A binder for this site on the DUF4314 domain-containing protein had to reconcile different kinds of chemistry. A helical stretch offered valine, alanine and leucine, which shed water readily, while the neighbouring loops and strands carried histidines and charges of both signs, which are costly to bury without a partner.

The target sequence was: MKNRHTVVEALRALEGKRVELVEMKDPYTKLKPGTKGTVAFVDDMGTLHVDWDTGSKLGLVHGEDDYRVIK

The starting binder, a nanobody of 124 residues, was: QVQLQESGGGLVQAGGSLRLSCATSTHLSRIDIVAWFRQAPGKEREFVAVLLLKQDFTDYANSVKNRFTISRDNAKNTVYLQMNSLKPEDTAVYYCAAILLPDVRKGSLYFDNWGQGTQVTVSS

Modelled complex:
């Protein structure tokens, strides 16, 4: 049983939520700002695994990539 | 580092309300995430509520959803937990915790900043 509370535990509140890409830091990304998707899950490293509406599965790295939560 | 100080705890009857405050020693613009946790006697500390400040996103543990509301006042560098419809099982020490933006950007995965806690006791 782990006694520590991680940022990842808090970020998992985003699972199932809609997000909009604001900016990715990765220069090789093909996703454009404004692309929308649904957070499928958050992994143990704090990466949001997003099912983008374009069909992409590219992850969002919390703290590196800019995104917002859509209602 | 940032200092966090909780206040607003106390004794309240079941069905009552309390508002907890988490005062921070820095502008909230320097903070990425604030979360509330609680620990009842003999139990492990558990998640209560989260505020992602950049995203203006909030969420709650199922046990407190629709009864508790997390909010903030940027001018006072303070995050709040409004607790309504309190039940005896909400009795615990409540802690606020935070991670700063620079630490998240360096890849930290842990809340490094914790308050001392404030006692909430709900009588039946």
């Amino acid at each position: 049983m782990k006694n520590r509370h991680t940022v990842v535990e808090a970020l998992r509140a985003l699972e199932g939520k809609r997000v909009e890409l604001v900016e990715m830091k990765d220069p090789y990304t093909k996703l454009k700002p404004g692309t929308k998707g649904t957070v499928a899950f958050v992994d143990d490293m704090g990466t949001l695994h997003v099912d983008w509406d374009t069909g992409s599965k590219l992850g969002l790295v919390h703290g590196e990539d800019d995104y917002r939560v859509i209602k | 580092q940032v200092q966090l100080q909780e206040s607003g705890g106390g004794l309240v009857q079941a069905g009552g309300s309390l508002r907890l405050s988490c005062a921070t020693s820095t502008h909230l613009s320097r903070i990425d995430i604030v979360a509330w946790f609680r620990q009842a006697p003999g139990k492990e500390r558990e998640f209560v509520a989260v505020l992602l400040l950049k995203q203006d996103f909030t969420d709650y543990a199922n046990s407190v959803k629709n009864r508790f509301t997390i909010s903030r006042d940027n001018a006072k560098n303070t995050v709040y937990l409004q607790m309504n419809s309190l039940k005896p099982e909400d009795t615990a020490v409540y802690y606020c915790a935070a991670i700063l933006l620079p630490d998240v950007r360096k890849g930290s995965l842990y809340f490094d900043n914790w308050g001392q806690g404030t006692q909430v006791t709900v009588s039946s």

All structures and outcomes here came from computation, and none from experiment. Residues are numbered sequentially along each chain, not by an antibody scheme. Every edit was made in the binder, and each mutant was compared with the baseline, the best design up to that point.

D59Y/R105K left the modelled interface essentially unchanged. In CDR2, Tyr59 rested against target Ala13 as the aspartate had, and in CDR3, Lys105 only grazed target Gly63, like the arginine before it. Binder Phe111 gained contact with target His5, but binder Val50 left target Ala10. The starting design remained the baseline.

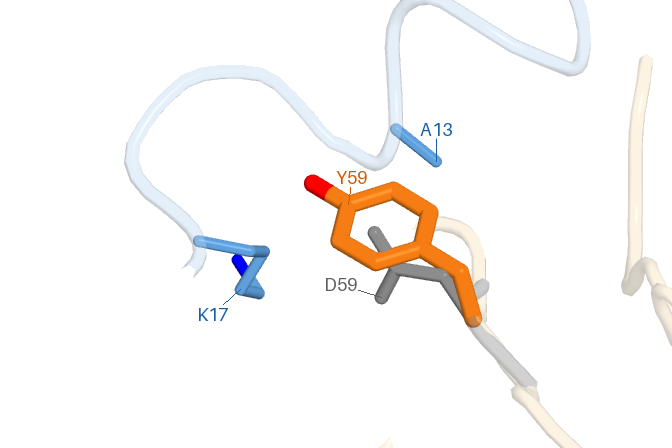
D59Y beside target Ala13 and Lys17, with the old side chain in gray, the new one in orange and target residues in blue. Dashes in these pictures mark polar contacts in a single prediction; a bond that most other predictions lack is treated as absent in the text.

K54R/V104A was predicted to boost binding. Arg54 in CDR2 kept the lysine's salt bridge to target Asp66, while Ala104 in CDR3 gave up the valine's packing on target His62 and merely brushed Gly63 and Glu64. Binder Arg105 now also paired with Asp66. That extra charge pairing may explain the gain, though neither edit could be credited alone. Both entered the baseline.

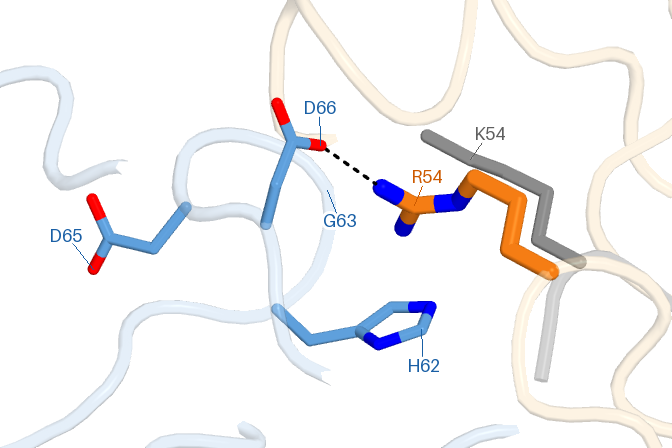
K54R with target His62, Gly63, Asp65 and Asp66.

With L52N/F57R, the modelled interface deteriorated sharply. In CDR2, Leu52 had covered target Leu11 and Leu14, and Phe57 had spanned target Ala13, Leu14, Lys17 and Val69. The mutant could not be placed reliably, so its contacts were unknown. Polar and charged groups were probably poor substitutes on such a greasy surface, and the edits were dropped.

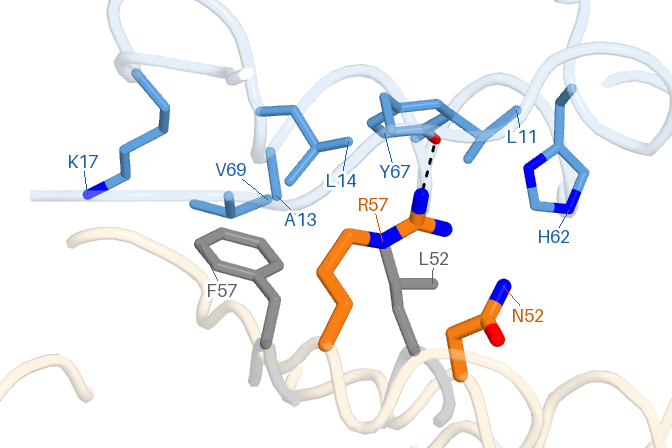
L52N/F57R with target Leu11, Ala13, Leu14, Lys17 and Val69.

R54F/F57I was predicted to diminish binding greatly and was discarded. Phe54 could not form the salt bridge to target Asp66 and only skimmed Tyr67. Ile57 still reached target Leu14 and Val69 but missed Ala13 and Lys17, suggesting that a hydrophobic side chain also needed breadth to cover this patch.

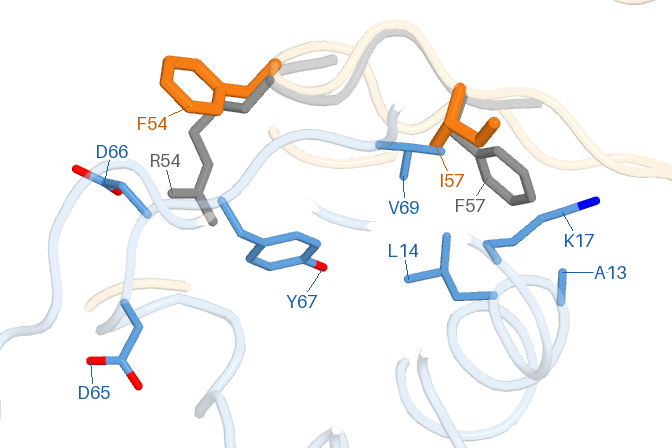
R54F/F57I with target Ala13, Leu14, Lys17, Asp66, Tyr67 and Val69.

The modelled interface deteriorated with R54S/L109V. Ser54 made no lasting contact, and target Asp66 lost its bridges to both binder arginines. In CDR3, Leu109 had packed on target Arg4 and Met45; Val109 kept Met45, met His5 and Val8, and made backbone hydrogen bonds with Thr6 and Val7. Those contacts apparently did not repay the lost charge pairing, and the baseline stood.

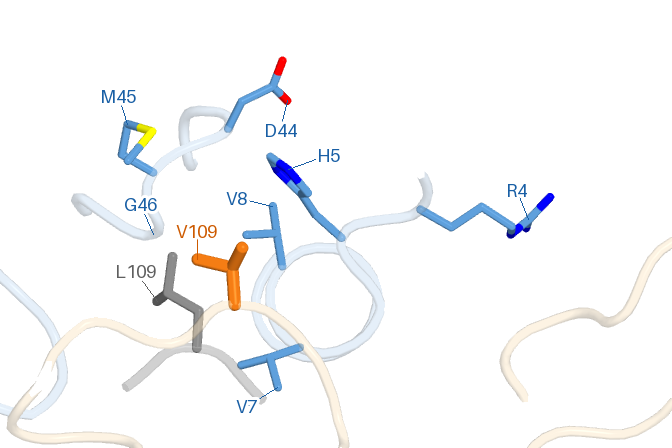
L109V with target Arg4, His5, Val7, Val8 and Met45.

Q55W/D59W brought a large predicted loss of binding and was set aside. Gln55 in CDR2 had hydrogen-bonded to the backbone of target Tyr67 and packed on Tyr67 and Val69, while binder Asp59 had touched target Ala13. No dependable binding mode emerged for the mutant. The tryptophans may have been too bulky, although tyrosine had been tolerated at position 59.

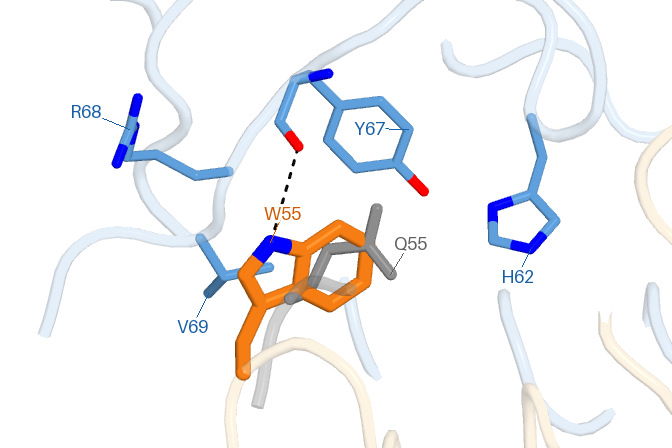
Q55W with target His62, Tyr67, Arg68 and Val69.

For R54S/Y110R, the modelled interface deteriorated severely. Serine again removed the bridge from position 54 to target Asp66. In CDR3, Tyr110 had lain against target Lys2 and Arg4, whereas Arg110 put a positive charge close to Arg4, where repulsion was likely. Binder Leu109 picked up target Val8, but the mutant was not kept.

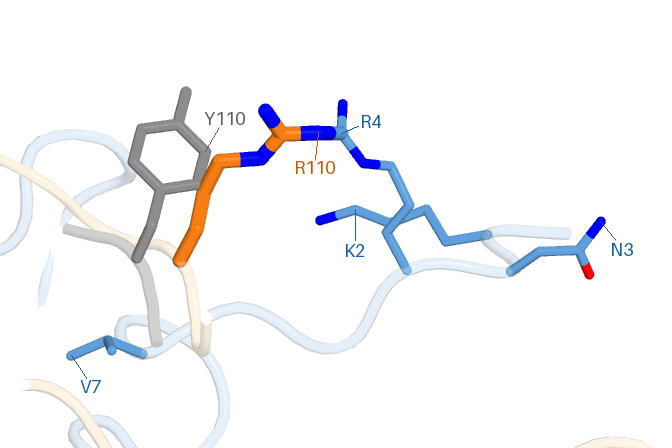
Y110R with target Lys2, Asn3, Arg4 and Val7.

R54G/Y110F, too, was predicted to diminish binding greatly. Gly54 had no side chain to offer target Asp66, and binder Arg105 also let go of that residue. Phe110 held on to target Arg4 but not Lys2. The missing tyrosine hydroxyl could not be judged separately from the missing salt bridges, and neither edit was retained.

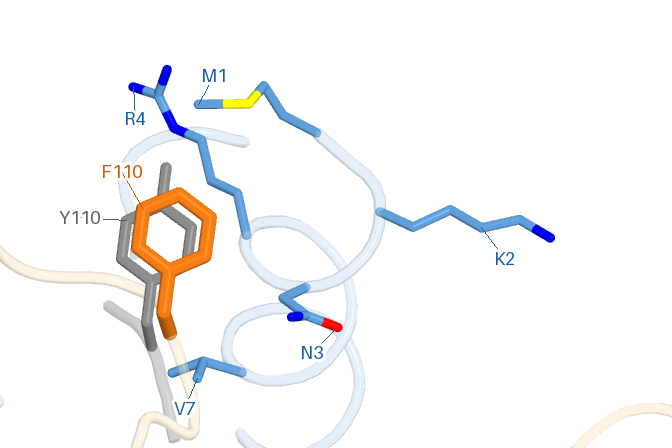
Y110F with target Lys2, Asn3, Arg4 and Val7.

Under D32G/F111Y, the modelled interface deteriorated badly, and the binder shifted on the target. Asp32 in CDR1 had hydrogen-bonded to target His62, which Gly32 hardly reached. Phe111 in CDR3 had packed on target Thr6 and Val7, but Tyr111 found no stable partner. Binder Ile33, Phe37 and Phe47 made new contacts, while Arg105 lost its hydrogen bond to the target Gly63 backbone and its bridge to Asp66. The baseline was unchanged.

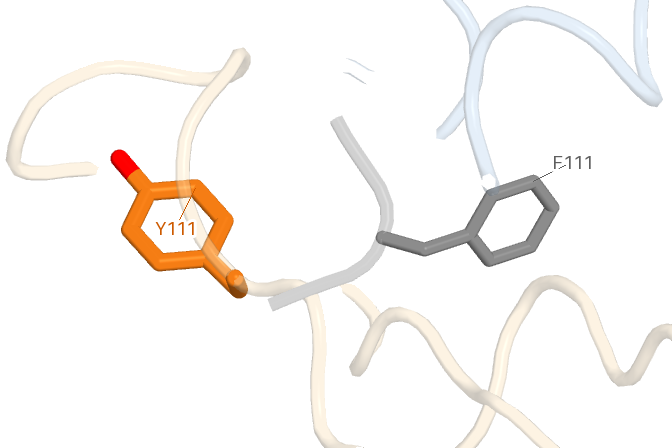
F111Y with the old binder laid onto the new pose, where no target residue was near enough to draw.

D32Q/A104H was predicted to diminish binding substantially and went no further. Gln32 leaned on target His62 without the aspartate's hydrogen bond, and His104 lacked even the alanine's faint contact with target Gly63 and Glu64. Binder Ile33 gained packing on His62, but Arg105 lost both of its polar links. A neutral amide seemed a poor stand-in for the short carboxylate.

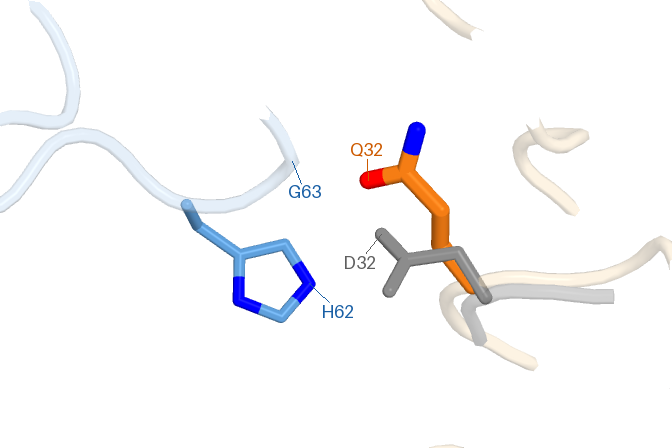
D32Q with target His62 and Gly63.

F57A/F111Y made the modelled interface deteriorate steeply. Ala57 scarcely reached target Leu14, presumably leaving bare the patch that the phenyl ring had covered. Tyr111 kept target Thr6 but exchanged Val7 for Asn3, and binder Arg105 again parted from target Gly63 and Asp66. Both edits were dropped.

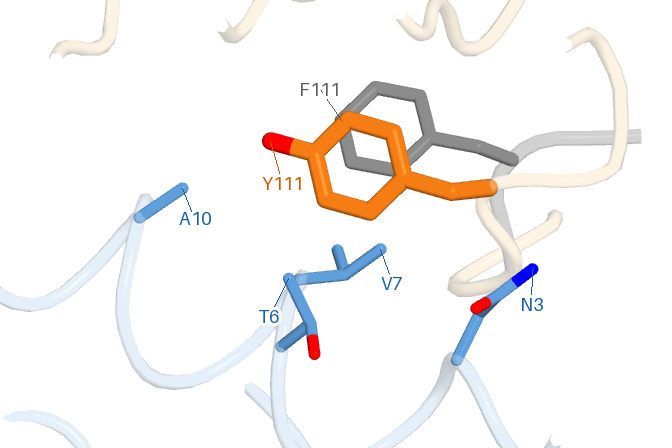
F111Y with target Asn3, Thr6, Val7 and Ala10.

A large predicted drop in binding followed D32M/D112G. Met32 packed on target His62 but did not reproduce the hydrogen bond, and the bridge from binder Arg105 to target Asp66 disappeared. Position 112 in CDR3 had no persistent contact before or after, so the contacts pointed more toward position 32, though glycine might also have loosened the loop. The baseline stayed.

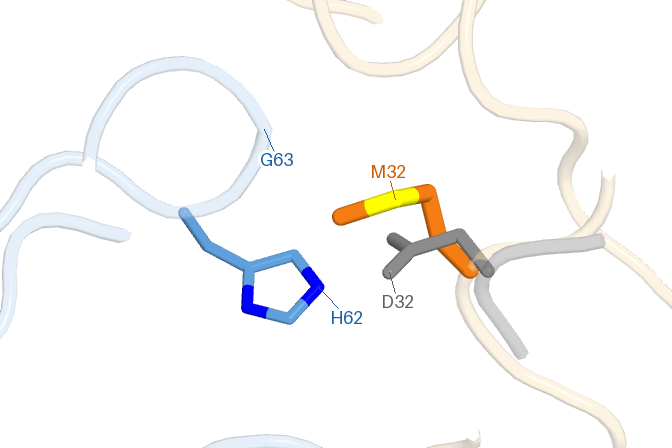
D32M with target His62 and Gly63.

With I33A/I99L, the modelled interface improved. Ile33 in CDR1 had only grazed target Val7 and His62, and Ala33 still grazed Val7. In CDR3, Leu99 packed on Val7, where the isoleucine had made no steady contact in the baseline. Binder Leu109 reached target Val8, Asp112 formed a salt bridge with target Arg4, and framework Trp114 met target His5. Together the edits may have let CDR3 settle more closely, and this mutant became the baseline.

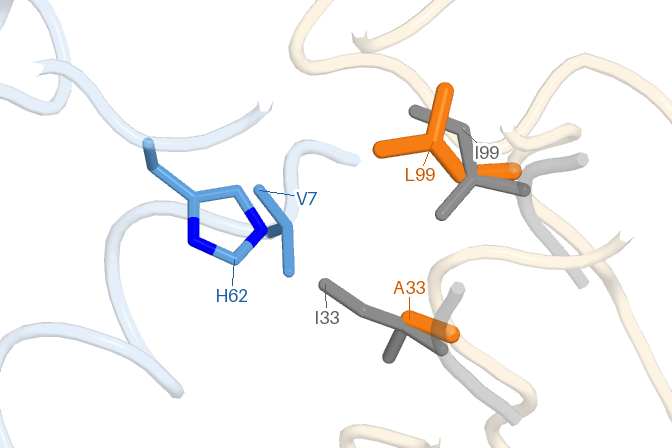
I33A/I99L with target Val7 and His62.

A33S/D59P was predicted to boost binding further and was carried forward. Ser33 barely reached target Val7, much like the alanine. Pro59 covered target Ala10 as well as the aspartate's partner, Ala13, and a compact nonpolar ring plausibly suited these small helix residues. Binder Phe47 replaced Val50 on Ala10, Leu52 packed on target Leu11, and Leu109 moved from target Met45 to His62.

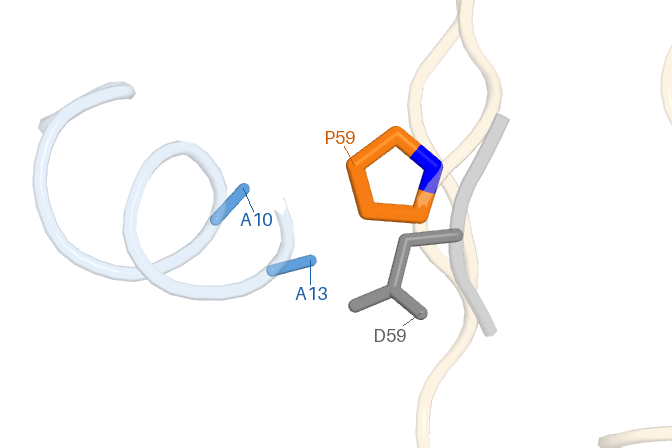
D59P with target Ala10 and Ala13.

The modelled interface deteriorated heavily with D32M/L52I, which was rejected. Met32 touched target His62 and Gly63 without the hydrogen bond, and Ile52, branched closer to the backbone, kept only marginal contact with target Leu11 and His62. Binder Arg105 lost its links to Gly63 and Asp66, and Phe47 left target Ala10. New packing by binder Pro102 and Leu109 evidently fell short of compensating.

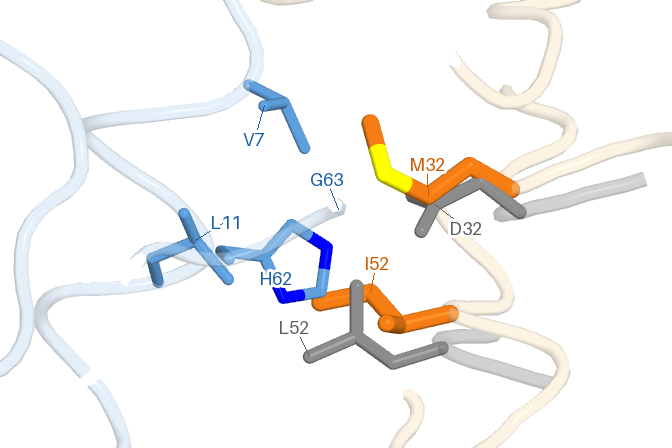
D32M/L52I with target Val7, Leu11, His62 and Gly63.

R54G/D112G was predicted to diminish binding. It removed salt bridges on opposite sides of the site, from binder Arg54 to target Asp66 and from binder Asp112 to target Arg4, and neither glycine offered a real replacement. Binder Leu109 also lost its hold on target Thr6 and His62. The baseline was kept.

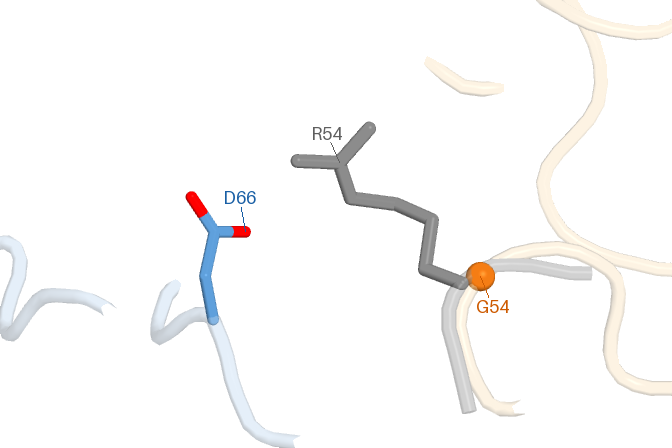
R54G with target Asp66.

R54N/G107R caused the modelled interface to deteriorate. Gly107 in CDR3 had just skimmed target Glu64, whereas Arg107 hydrogen-bonded to the backbone of target Met45 and His62 and packed on Val61 and Glu64. However, Asn54 only brushed target Tyr67, and Asp66 lost its bridges to binder positions 54 and 105. That loss seemed to outweigh the new contacts, and the edits were not adopted.

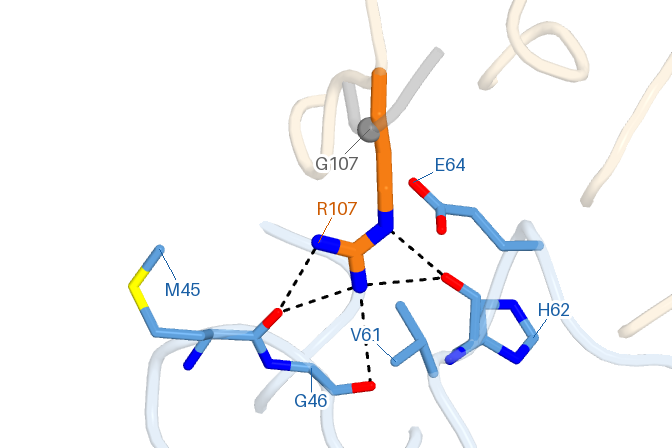
G107R with target Met45, Val61, His62 and Glu64.

P59L/D112E was predicted to diminish binding and was left behind. The direct contacts did not explain why: Leu59 still covered target Ala10 and Ala13, and Glu112 still bridged to target Arg4. Binder Phe47, Leu52 and Leu109 did lose packing, hinting that the larger side chains or the loss of proline's rigidity had disturbed the fit.

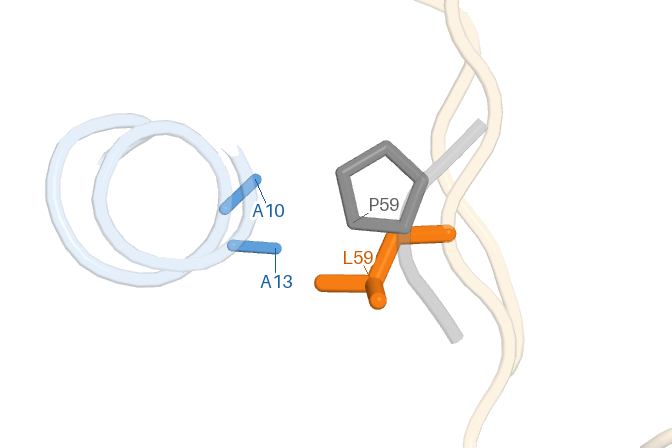
P59L with target Ala10 and Ala13.

The best design overall came from the A33S/D59P mutant and carried I33S/K54R/D59P/I99L/V104A relative to the start. It was predicted to bind far better than the starting nanobody, with a confidently modelled interface.

Its sequence was: QVQLQESGGGLVQAGGSLRLSCATSTHLSRIDSVAWFRQAPGKEREFVAVLLLRQDFTPYANSVKNRFTISRDNAKNTVYLQMNSLKPEDTAVYYCAALLLPDARKGSLYFDNWGQGTQVTVSS

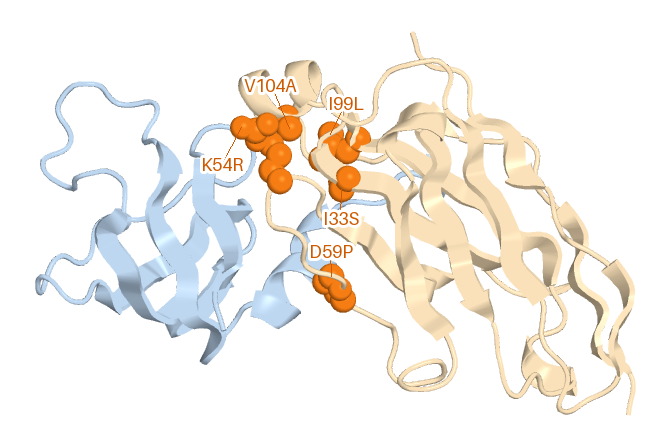
The whole final complex, with the target in pale blue, the binder in pale orange and side chains that differ from the start as orange spheres.

Since edits came in pairs, lessons about single positions remained inferences. On the target's nonpolar face, the predictions favored a broad aromatic at binder position 57, leucine at 52 against target Leu11, leucine at 99 against target Val7, and a compact proline at 59 over target Ala10 and Ala13. A small residue sufficed at binder positions 33 and 104. Along the target's N-terminal stretch, they favored Leu109, Tyr110 and Phe111 for packing and backbone hydrogen bonds, with an aspartate at 112 opposite target Arg4.

At the polar edge, the predictions favored binder Asp32 hydrogen-bonded to target His62, Gln55 against the target Tyr67 backbone, and positive side chains at 54 and 105, arginines in the best design, paired with target Asp66. Every mutant that gave up Asp32, Phe57 or the charge at 54 fared worse. The predictions also argued against polar or undersized residues over the hydrophobic patch, paired tryptophans in CDR2, tyrosine at 111, a positive charge facing target Arg4, and extra contacts bought at the cost of the salt bridges to target Asp66.